# An antibody Fv against a protease inhibitor I9 family protein

The surface covered by the binder runs across several strands of the target, a protease inhibitor I9 family protein from a Chloroflexota bacterium. It takes in a hydrophobic loop, with a helix on one flank and the C-terminal tail on the other. All structures and binding effects described here are inferred by computation, not observed in experiments.

Target sequence: MEILDELRVRLEKNPSATVNLIVRTQDDPRNHAAHLESRGITIRHTYSLISGIAIQAAASDALALAREPWVISMEEDKVVHTL

Starting Fv: VH: EVQLVESGGGLVKPGGSLKLSCAASGFTFSDFYMSWVRQSPEKRLEWVAEVGESGSYKYYPDTLTGRFTISRDNAKNTLYLEMTSLRSEDTAMYYCASTNDGTDYWGQGTLVTVSA VL: DIVMTQSPSSLAVSVGEKVTMSCRSSQSLYKPIFKINFLAWFQQKPGQSPKMLIYWASTRYSGVPDRFTGSGSGTDFTLTISSVQAEDLAVYYCKQAYSGHTFGGGTKLEIK

Backbone model:
């Protein structure tokens, strides 16, 4: 599982913070929608053709996802002026 | 043949409400993100709502949050848009669509006119 | 919000001529995790719904003729029609899907 060290450290320091992430998946991300929803993770969009999923989650939940076998990589989904 | 057929448009006074429907056929509806896109009389296109395959995830632009509600019924192959507190600037042709990478399905639209 | 600016607002050309139109976004549409620019081009002929021409900046949608080419990256994108045909009379819209969805204002193509 690939994640930038800077992002990992920030997630570890702020476990309750809400973050927007893009997760690359090993297979069709729709296979994991129920798992994510059961953990209270908001699915923002699925990228079926490119095996990815955009989520909103608590930092602690995101770190827990990093241990899932279907997660290949994570990146922060930075959106200027999302409000 | 893929078909998306919108209905429920019409004339409504400011402050009113409408619920739009979109009947889908010719594809596995539950496999596709669905959206509502509107086009103003000035021909500006605006994405107004999106719902994920299961109906759990919903997305709205910030400017429309709180007034519009998208939903879907996968058993009936139907997409919905509930609009409340309508304003004259909501006057538009409303399209039902599934237009993601590699997919481009559109209906013919249903006209909503908000006028005193 | 990501602002999408298209230019020119309109143009007129003769059949067989090359057309180039521009789309600029207020921020990069590139997502490094996918190595993709989330920019699409749509064509809308009079009285019809929009139709996708290009997605991921340069990938032609199924059935779109070879004369339509998308190019560019980051914030600057171009749609090129190599030899315009009469049926290309339309308004052309770009749309970002990097964060939410935003359409540009459109470029109206007229045939002389």
């Amino acid at each position: 599982m690939e994640i930038l060290d800077e992002l990992r450290v920030r997630l570890e320091k702020n476990p309750s913070a809400t973050v927007n992430l893009i997760v690359r998946t090993q297979d069709d991300p729709r296979n994991h929608a129920a798992h994510l929803e059961s953990r209270g993770i908001t699915i923002r969009h699925t990228y079926s053709l490119i095996s990815g999923i955009a989520i909103q989650a608590a930092a602690s939940d995101a770190l827990a996802l990093a241990r899932e076998p279907w997660v290949i990589s994570m990146e922060e989904d930075k959106v200027v002026h999302t409000l | 043949e893929v078909q998306l057929v919108e209905s429920g448009g019409g004339l409504v006074k400011p402050g009113g409400s409408l619920k739009l429907s979109c009947a889908a056929s010719g594809f596995t509806f539950s496999d596709f993100y669905m959206s509502w896109v509107r086009q103003s009389p000035e021909k500006r296109l605006e994405w107004v709502a999106e719902v994920g395959e299961s109906g759990s995830y919903k997305y709205y632009p910030d400017t429309l949050t709180g007034r519009f509600t998208i939903s879907r019924d996968n058993a009936k192959n139907t997409l919905y848009l509930e609009m409340t507190s309508l304003r004259s600037e909501d006057t538009a042709m409303y399209y039902c669509a599934s237009t993601n990478d590699g997919t481009d399905y559109w209906g013919q639209g249903t006209l909503v006119t908000v006028s005193a | 919000d990501i602002v999408m600016t298209q230019s020119p607002s309109s143009l007129a050309v003769s059949v067989g001529e090359k057309v180039t139109m521009s789309c600029r976004s207020s921020q990069s549409l590139y997502k490094p995790i996918f190595k993709i620019n989330f920019l699409a081009w749509f064509q809308q002929k009079p009285g019809q719904s929009p139709k996708m021409l290009i997605y991921w900046a340069s990938t032609r949608y199924s059935g779109v003729p070879d004369r339509f080419t998308g190019s560019g990256s980051g914030t600057d994108f171009t749609l090129t029609i190599s030899s315009v045909q009469a049926e290309d009379l339309a308004v052309y819209y770009c749309k970002q899907a990097y964060s939410g969805h935003t359409f540009g204002g459109g470029t109206k193509l007229e045939i002389k």

The prefixes H: and L: mark the binder's heavy and light chains, and target residues carry no prefix. Numbering is sequential along each chain and follows no antibody scheme. Each variant is built on and compared with the baseline, the best design up to that point.

## The hydrophobic patch and its borders

The combination of H:Asp31Lys, L:Phe38Leu and L:Ser99Gly is predicted to be strongly affinity-reducing. In the baseline, H:Asp31 forms a salt bridge with Arg30, L:Phe38 rests against Tyr47 and Ile50, and L:Ser99 grazes Val79. The variant cannot be placed reliably on the target, so its contacts are unknown. A lysine facing an arginine and a smaller side chain on the hydrophobic patch are both plausible liabilities.

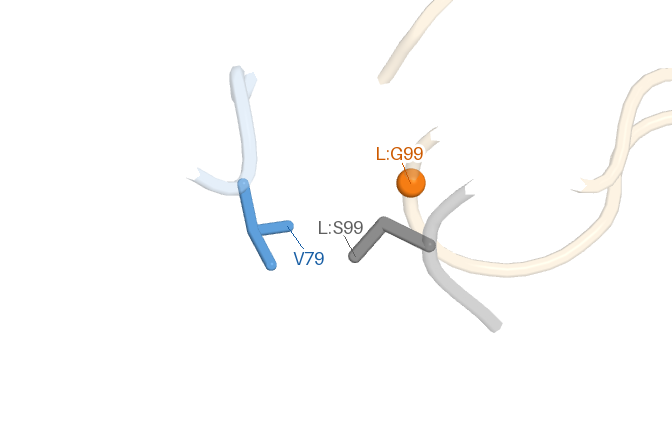
L:Ser99Gly near Val79, with the old side chain in gray, the new one in orange and target residues in blue. These views use one predicted model apiece and draw its polar contacts as dashes; only those that persist from model to model count as bonds in the text.

With L:Phe34His and L:Ile36Val installed, the Fv is expected to be a far inferior binder. L:Phe34 of CDR-L1 lies against Ile22, Arg24, Tyr47, Ile50 and Gly52, while L:Ile36 adds cover over Ile50. No dependable complex emerges for the variant. A more polar ring and a shorter aliphatic group probably suit this largely nonpolar surface less well.

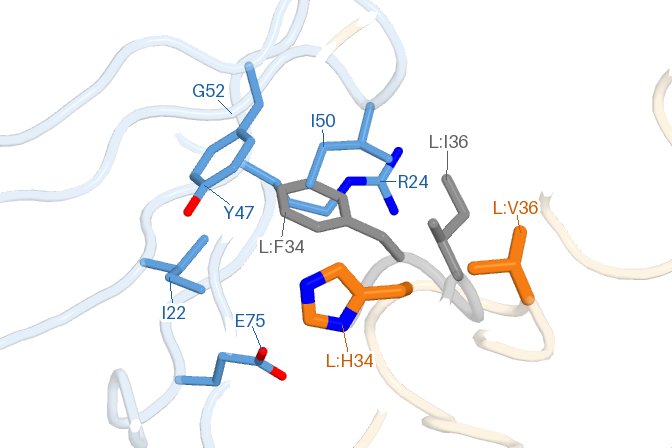
L:Phe34His and L:Ile36Val with Ile22, Arg24, Tyr47, Ile50, Gly52 and Glu75.

The variant carrying H:Tyr33His, H:Ser56Lys and H:Tyr57Phe is predicted to bind less tightly than the baseline. H:Tyr33 originally lies on His45 and H:Tyr57 on Thr42 and Arg44, while H:Ser56 has no stable partner. The new binding mode is uncertain. Added positive charge in a loop that faces Arg44 may be unfavorable, but the substitutions cannot be separated.

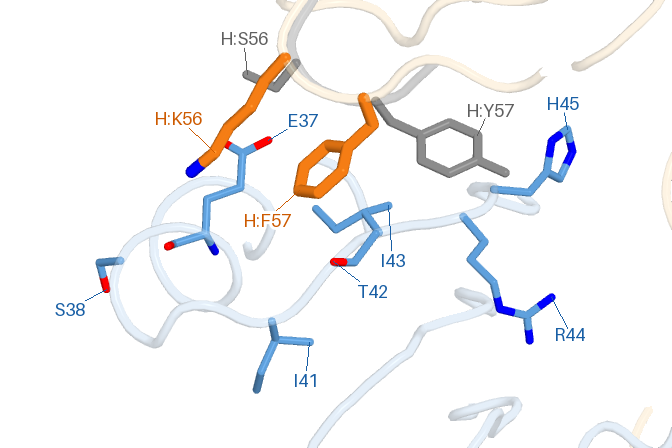
H:Tyr57Phe and H:Ser56Lys, overlaid on the earlier design's pose, near Glu37, Thr42, Arg44 and His45.

L:Lys31Trp with L:Ile33Asn gives a predicted loss of affinity. L:Lys31 reaches past Ile22 to pair with Asp77. L:Ile33 sits among Ile22, Arg24, Met74 and Glu75, hydrogen-bonding to Glu75 through its backbone. The variant's placement is unresolved, but tryptophan cannot form the salt bridge, and asparagine offers less nonpolar surface than isoleucine.

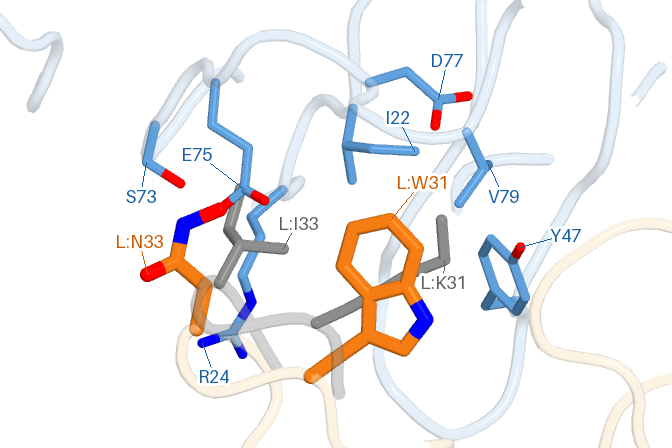
L:Ile33Asn and L:Lys31Trp with Ile22, Arg24, Glu75 and Asp77.

Combining H:Tyr57Met and L:Ile33Leu sharply weakens the modelled affinity, and no orientation is well supported. Methionine removes the ring that lies over Thr42 and Arg44. Leucine keeps the size of L:Ile33 but moves its branch point, which could matter in the niche between Ile22 and Met74. Either substitution may be responsible.

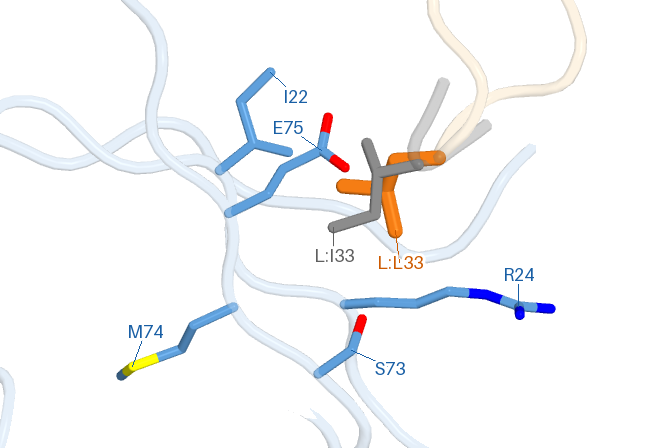
L:Ile33Leu with Ile22, Arg24, Met74 and Glu75.

The computed verdict on H:Gly102Phe with L:Ile36Gln is greatly reduced binding. H:Gly102 in CDR-H3 only brushes Leu49, and L:Ile36 covers Ile50. Without a trustworthy complex, the explanation is tentative: phenylalanine may crowd the target loop or distort CDR-H3, while glutamine brings a polar amide to a hydrophobic contact.

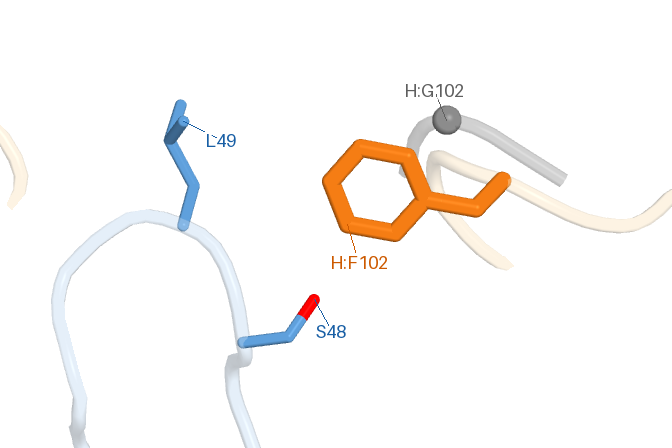
H:Gly102Phe beside Ser48 and Leu49.

The pair H:Ser54Glu and L:Tyr98Phe is predicted to be strongly affinity-reducing. Both original residues are peripheral, with H:Ser54 just reaching Glu37 and L:Tyr98 just reaching Lys78. The variant has no well-defined position on the target. Repulsion between the new glutamate and Glu37 is possible, but such marginal contacts do not account for the size of the loss.

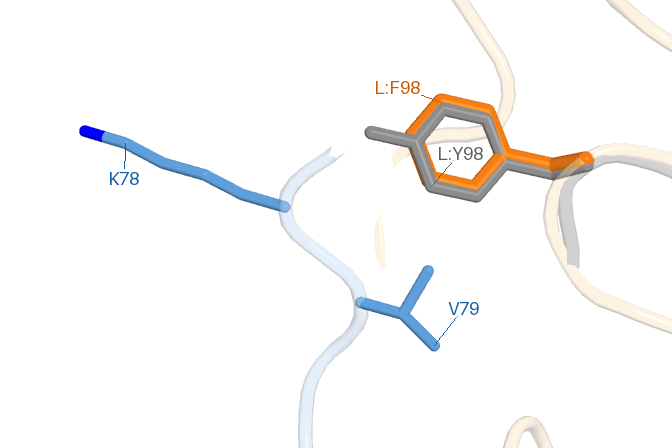
L:Tyr98Phe, overlaid on the earlier design's pose, near Lys78 and Val79.

## The His45 strand and the C-terminal tail

With H:Thr99Asp and H:Asn100Asp installed, the Fv is expected to be a superior binder. Position H:99 has no lasting target contact before or after. H:Asn100 only skims His45, whereas H:Asp100 lies against it and forms a hydrogen bond. A carboxylate is a good partner for an imidazole NH, which may explain the gain, though an indirect contribution from H:Asp99 is possible. Both substitutions enter the baseline.

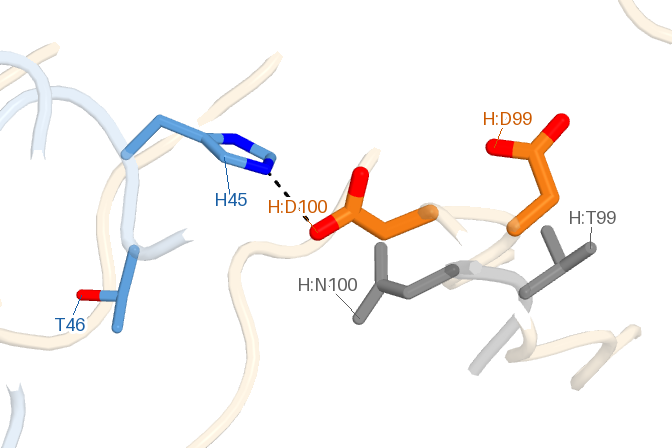
H:Asn100Asp and H:Thr99Asp near His45 and Thr46.

The variant carrying H:Tyr33Gln and H:Tyr59Phe is predicted to bind more tightly than this new baseline. H:Gln33 keeps the tyrosine's contact with His45 and adds a hydrogen bond, while H:Asp100 loses its own bond to that residue. H:Tyr59 lies on Val79 and His81 and bonds to the Val80 backbone, but H:Phe59 holds no consistent contact here. The framework residue H:Asp62 gains a hydrogen bond to His81. The new polar contacts appear to outweigh those given up, and both substitutions are carried forward.

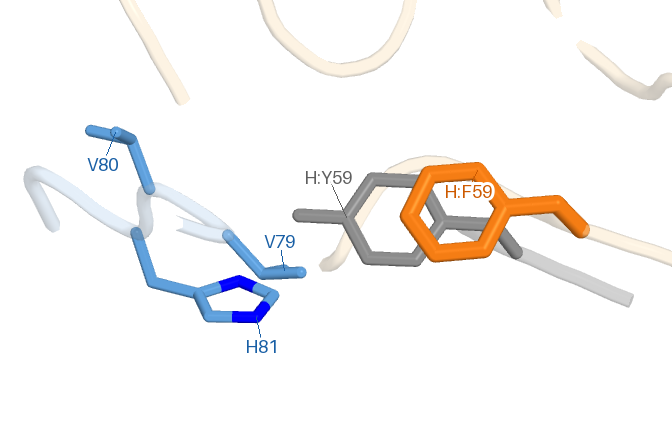
H:Tyr59Phe with Val79, Val80 and His81.

## CDR-L1 and the heavy-chain contacts beside it

H:Phe32Tyr, L:Lys31His and L:Tyr55Val together give a large predicted loss of affinity, leaving the binding mode undetermined. Of the residues replaced, only L:Lys31 engages the target consistently, at Ile22 and Asp77. Histidine is shorter and mostly uncharged, so loss of the salt bridge is a reasonable suspect. The other substitutions could act through the structure of the Fv itself.

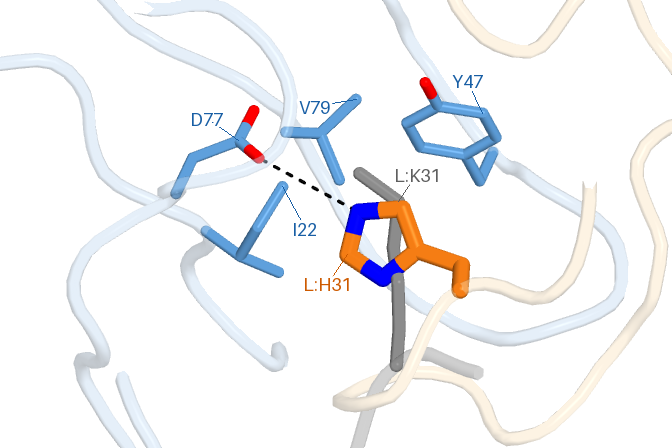
L:Lys31His with Ile22, Tyr47, Asp77 and Val79.

Introducing L:Ile33Thr and L:Ser99Gln greatly weakens the modelled affinity. L:Thr33 retains the backbone hydrogen bonds to Arg24 and Glu75 and adds a further bond to Glu75, but no longer reaches Met74. L:Gln99 preserves the serine's interactions with Val80 and extends to Val79, while H:Asp62 stops resting against His81. The added contacts do not seem to compensate, and nonpolar bulk at L:33 may be worth more than another hydrogen bond.

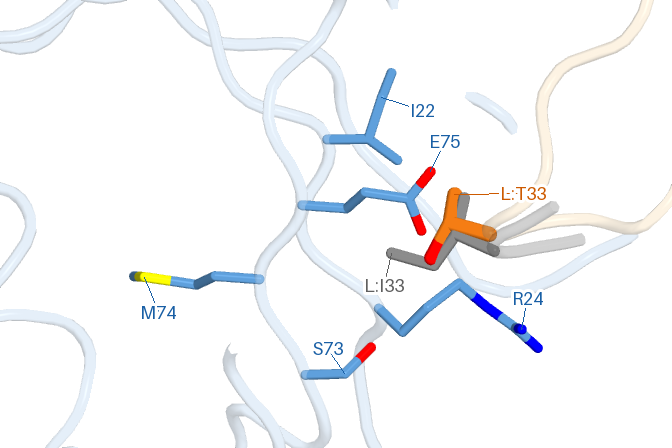
L:Ile33Thr with Ile22, Arg24, Met74 and Glu75.

The computed verdict on H:Gln33Trp with H:Asp100Gly is much reduced binding. H:Trp33 spreads over Arg44 and His45 and bonds to Thr46, but lacks the glutamine's hydrogen bond to His45. H:Gly100 gives up contact with His45 altogether. CDR-H2 gains some packing, yet H:Tyr57 leaves Arg44, and hydrogen bonds from H:Ser54 to Glu37 and from H:Asp62 to His81 disappear. The bulky indole may be displacing a useful polar network.

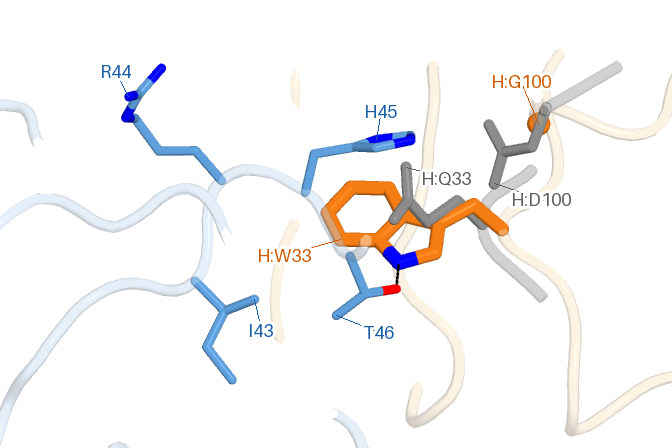
H:Gln33Trp and H:Asp100Gly with Ile43, Arg44, His45 and Thr46.

The set H:Phe32Tyr, L:Lys31His and L:His101Tyr is predicted to be strongly affinity-reducing. L:His31 touches Ile22 and Val79 but makes no salt bridge with Asp77. The new tyrosines, at positions previously without stable contacts, only graze Arg30 and His45, respectively. H:Asp31 loses its salt bridge with Arg30, and H:Asp62 releases His81. H:Asp100 regains its bond to His45 and L:Tyr98 meets Val79, but these gains apparently fail to offset the lost ion pairs.

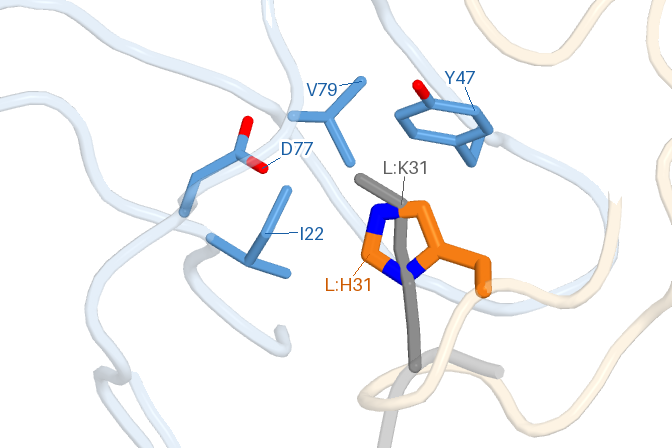
L:Lys31His near Ile22, Tyr47, Asp77 and Val79.

## CDR-H2 and its light-chain partners

With H:Glu50Tyr, H:Glu53Met and H:Ser56Thr installed, the Fv is expected to be a superior binder. H:Glu50 hardly reaches Arg44, whereas H:Tyr50 lies against His45 and hydrogen-bonds to it and to the Arg44 backbone. H:Met53 exchanges the glutamate's hydrogen bond to Thr46 for packing against Thr46 and Arg30, plausibly using the nonpolar parts of those side chains. Position H:56 stays out of contact, and L:Asp1 loses a backbone hydrogen bond to Thr82. All three substitutions join the baseline.

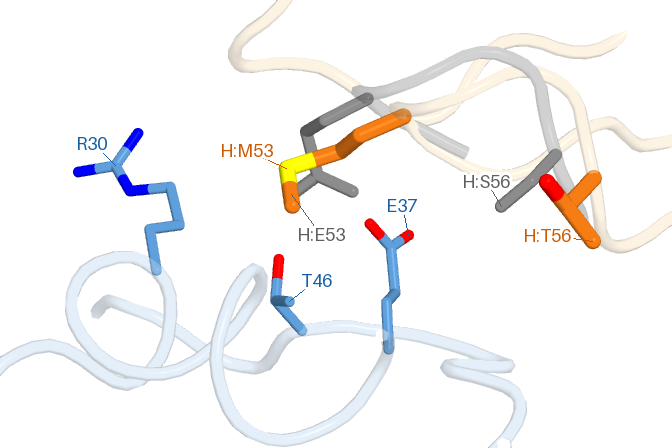
H:Glu53Met and H:Ser56Thr near Arg30, Glu37 and Thr46.

The variant carrying H:Tyr50Glu and L:His101Tyr is predicted to bind about as tightly as the baseline, which is retained. The restored glutamate hydrogen-bonds to His45 but lacks the ring packing and the bond to the Arg44 backbone. L:Tyr101 brushes His45, and H:Met53 extends to Ile43. Tyrosine at H:50 therefore seems dispensable, unless L:Tyr101 compensates for it.

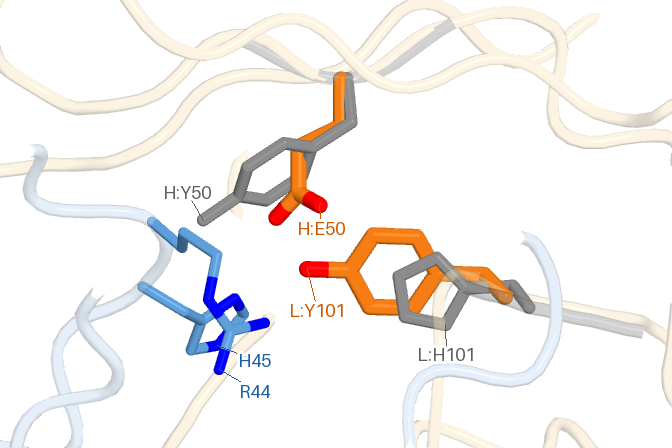
H:Tyr50Glu and L:His101Tyr with Arg44 and His45.

H:Tyr50Glu with L:Asn37Asp gives predicted parity, and the baseline stands. Here H:Glu50 only skims Arg44 and His45, and L:37 has no stable partner in either form. H:Met53 again reaches Ile43, and H:Asp62 meets Thr82. Tolerance of glutamate in both settings suggests that the earlier CDR-H2 gain owes more to H:Met53 or H:Thr56, although neither is tested alone.

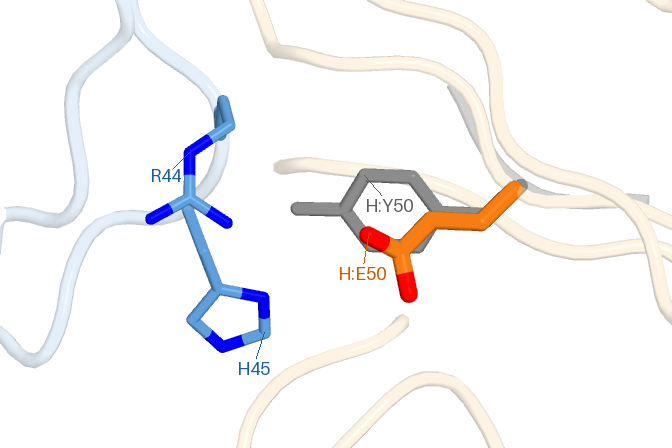
H:Tyr50Glu beside Arg44 and His45.

Combining H:Tyr50Leu and L:Ile33Asn sharply weakens the modelled affinity. H:Leu50 makes only glancing contact with Arg44 and His45. L:Asn33 loses Met74 and the backbone bond to Glu75, although it forms a different hydrogen bond to that glutamate. L:Lys31 leaves Ile22 and H:Asp62 leaves His81, while H:Asp99 gains a backbone bond to His45. Because the contacts of H:Tyr50 appear expendable, L:Asn33 is the likelier cause, though a penalty specific to leucine cannot be excluded.

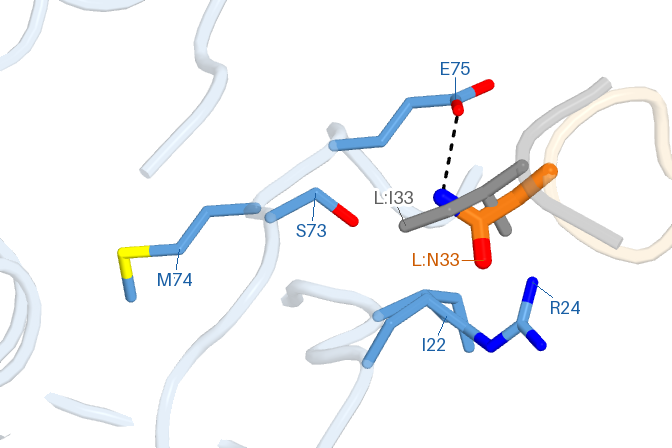
L:Ile33Asn with Ile22, Arg24, Met74 and Glu75.

The computed verdict on H:Tyr50Glu, L:Lys31His and L:Gly100Ser is greatly reduced binding. L:His31 keeps Ile22 but forfeits the lysine's salt bridge with Asp77 and its hydrogen bond to Tyr47. The Fv shifts on the target: H:Glu50 has no lasting contact, H:Phe59 leaves Val79 as L:Tyr98 meets it, and H:Asp62 leaves His81, which L:Ser100 only brushes. Since H:Glu50 is tolerated elsewhere, the light-chain substitutions are the main suspects, especially L:His31, which accompanies a large predicted loss wherever it appears.

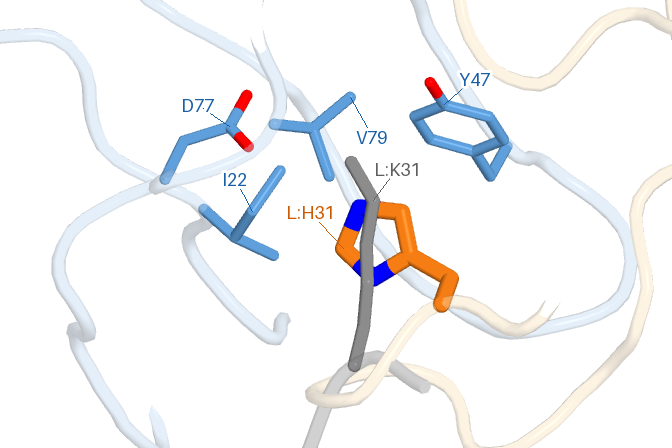
L:Lys31His among Ile22, Tyr47, Asp77 and Val79.

## The interface as a whole

The best design carries H:Tyr33Gln, H:Glu50Tyr, H:Glu53Met, H:Ser56Thr, H:Tyr59Phe, H:Thr99Asp and H:Asn100Asp, with the light chain unchanged. It is predicted to bind far better than the starting Fv, and its interface is modelled with moderate confidence.

Final Fv: VH: EVQLVESGGGLVKPGGSLKLSCAASGFTFSDFQMSWVRQSPEKRLEWVAYVGMSGTYKFYPDTLTGRFTISRDNAKNTLYLEMTSLRSEDTAMYYCASDDDGTDYWGQGTLVTVSA VL: DIVMTQSPSSLAVSVGEKVTMSCRSSQSLYKPIFKINFLAWFQQKPGQSPKMLIYWASTRYSGVPDRFTGSGSGTDFTLTISSVQAEDLAVYYCKQAYSGHTFGGGTKLEIK

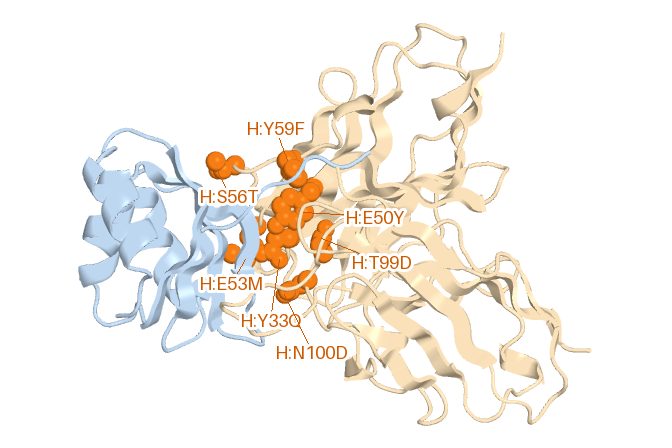
The final complex, with the target in pale blue, the binder in pale orange and side chains that differ from the start as orange spheres.

On the light chain, the predictions favor keeping hydrophobic side chains over the patch formed by Ile22, Tyr47, Leu49, Ile50 and Met74. L:Ile33, L:Phe34, L:Ile36, L:Phe38 and L:Trp56 supply this cover. At its edge, they favor a long, positively charged side chain at L:31 to reach Asp77.

On the heavy chain, they favor modestly sized polar groups near His45 and Thr46. Glutamine serves at H:33, and aspartate at H:100 accompanies a gain, although it is not a main contact in the final model. H:50 accepts tyrosine or glutamate. Arg30 is met by an acidic H:Asp31 and a flexible, nonpolar H:Met53, while H:Ser54 bonds to Glu37 and the ring of H:Tyr57 covers Thr42 and Arg44. Along the tail, H:Phe59 rests on Val79 and His81, L:Ser99 bonds to the Val80 backbone, and H:Asp62 bonds to His81.

The predictions disfavor smaller or more polar residues on the hydrophobic patch, loss of the charge at L:31, like charges facing Arg30 or Glu37, and tryptophan at H:33. Even leucine in place of L:Ile33 is suspect. Because every variant combines substitutions, these preferences are inferences, best supported where they recur, as at L:31 and L:33.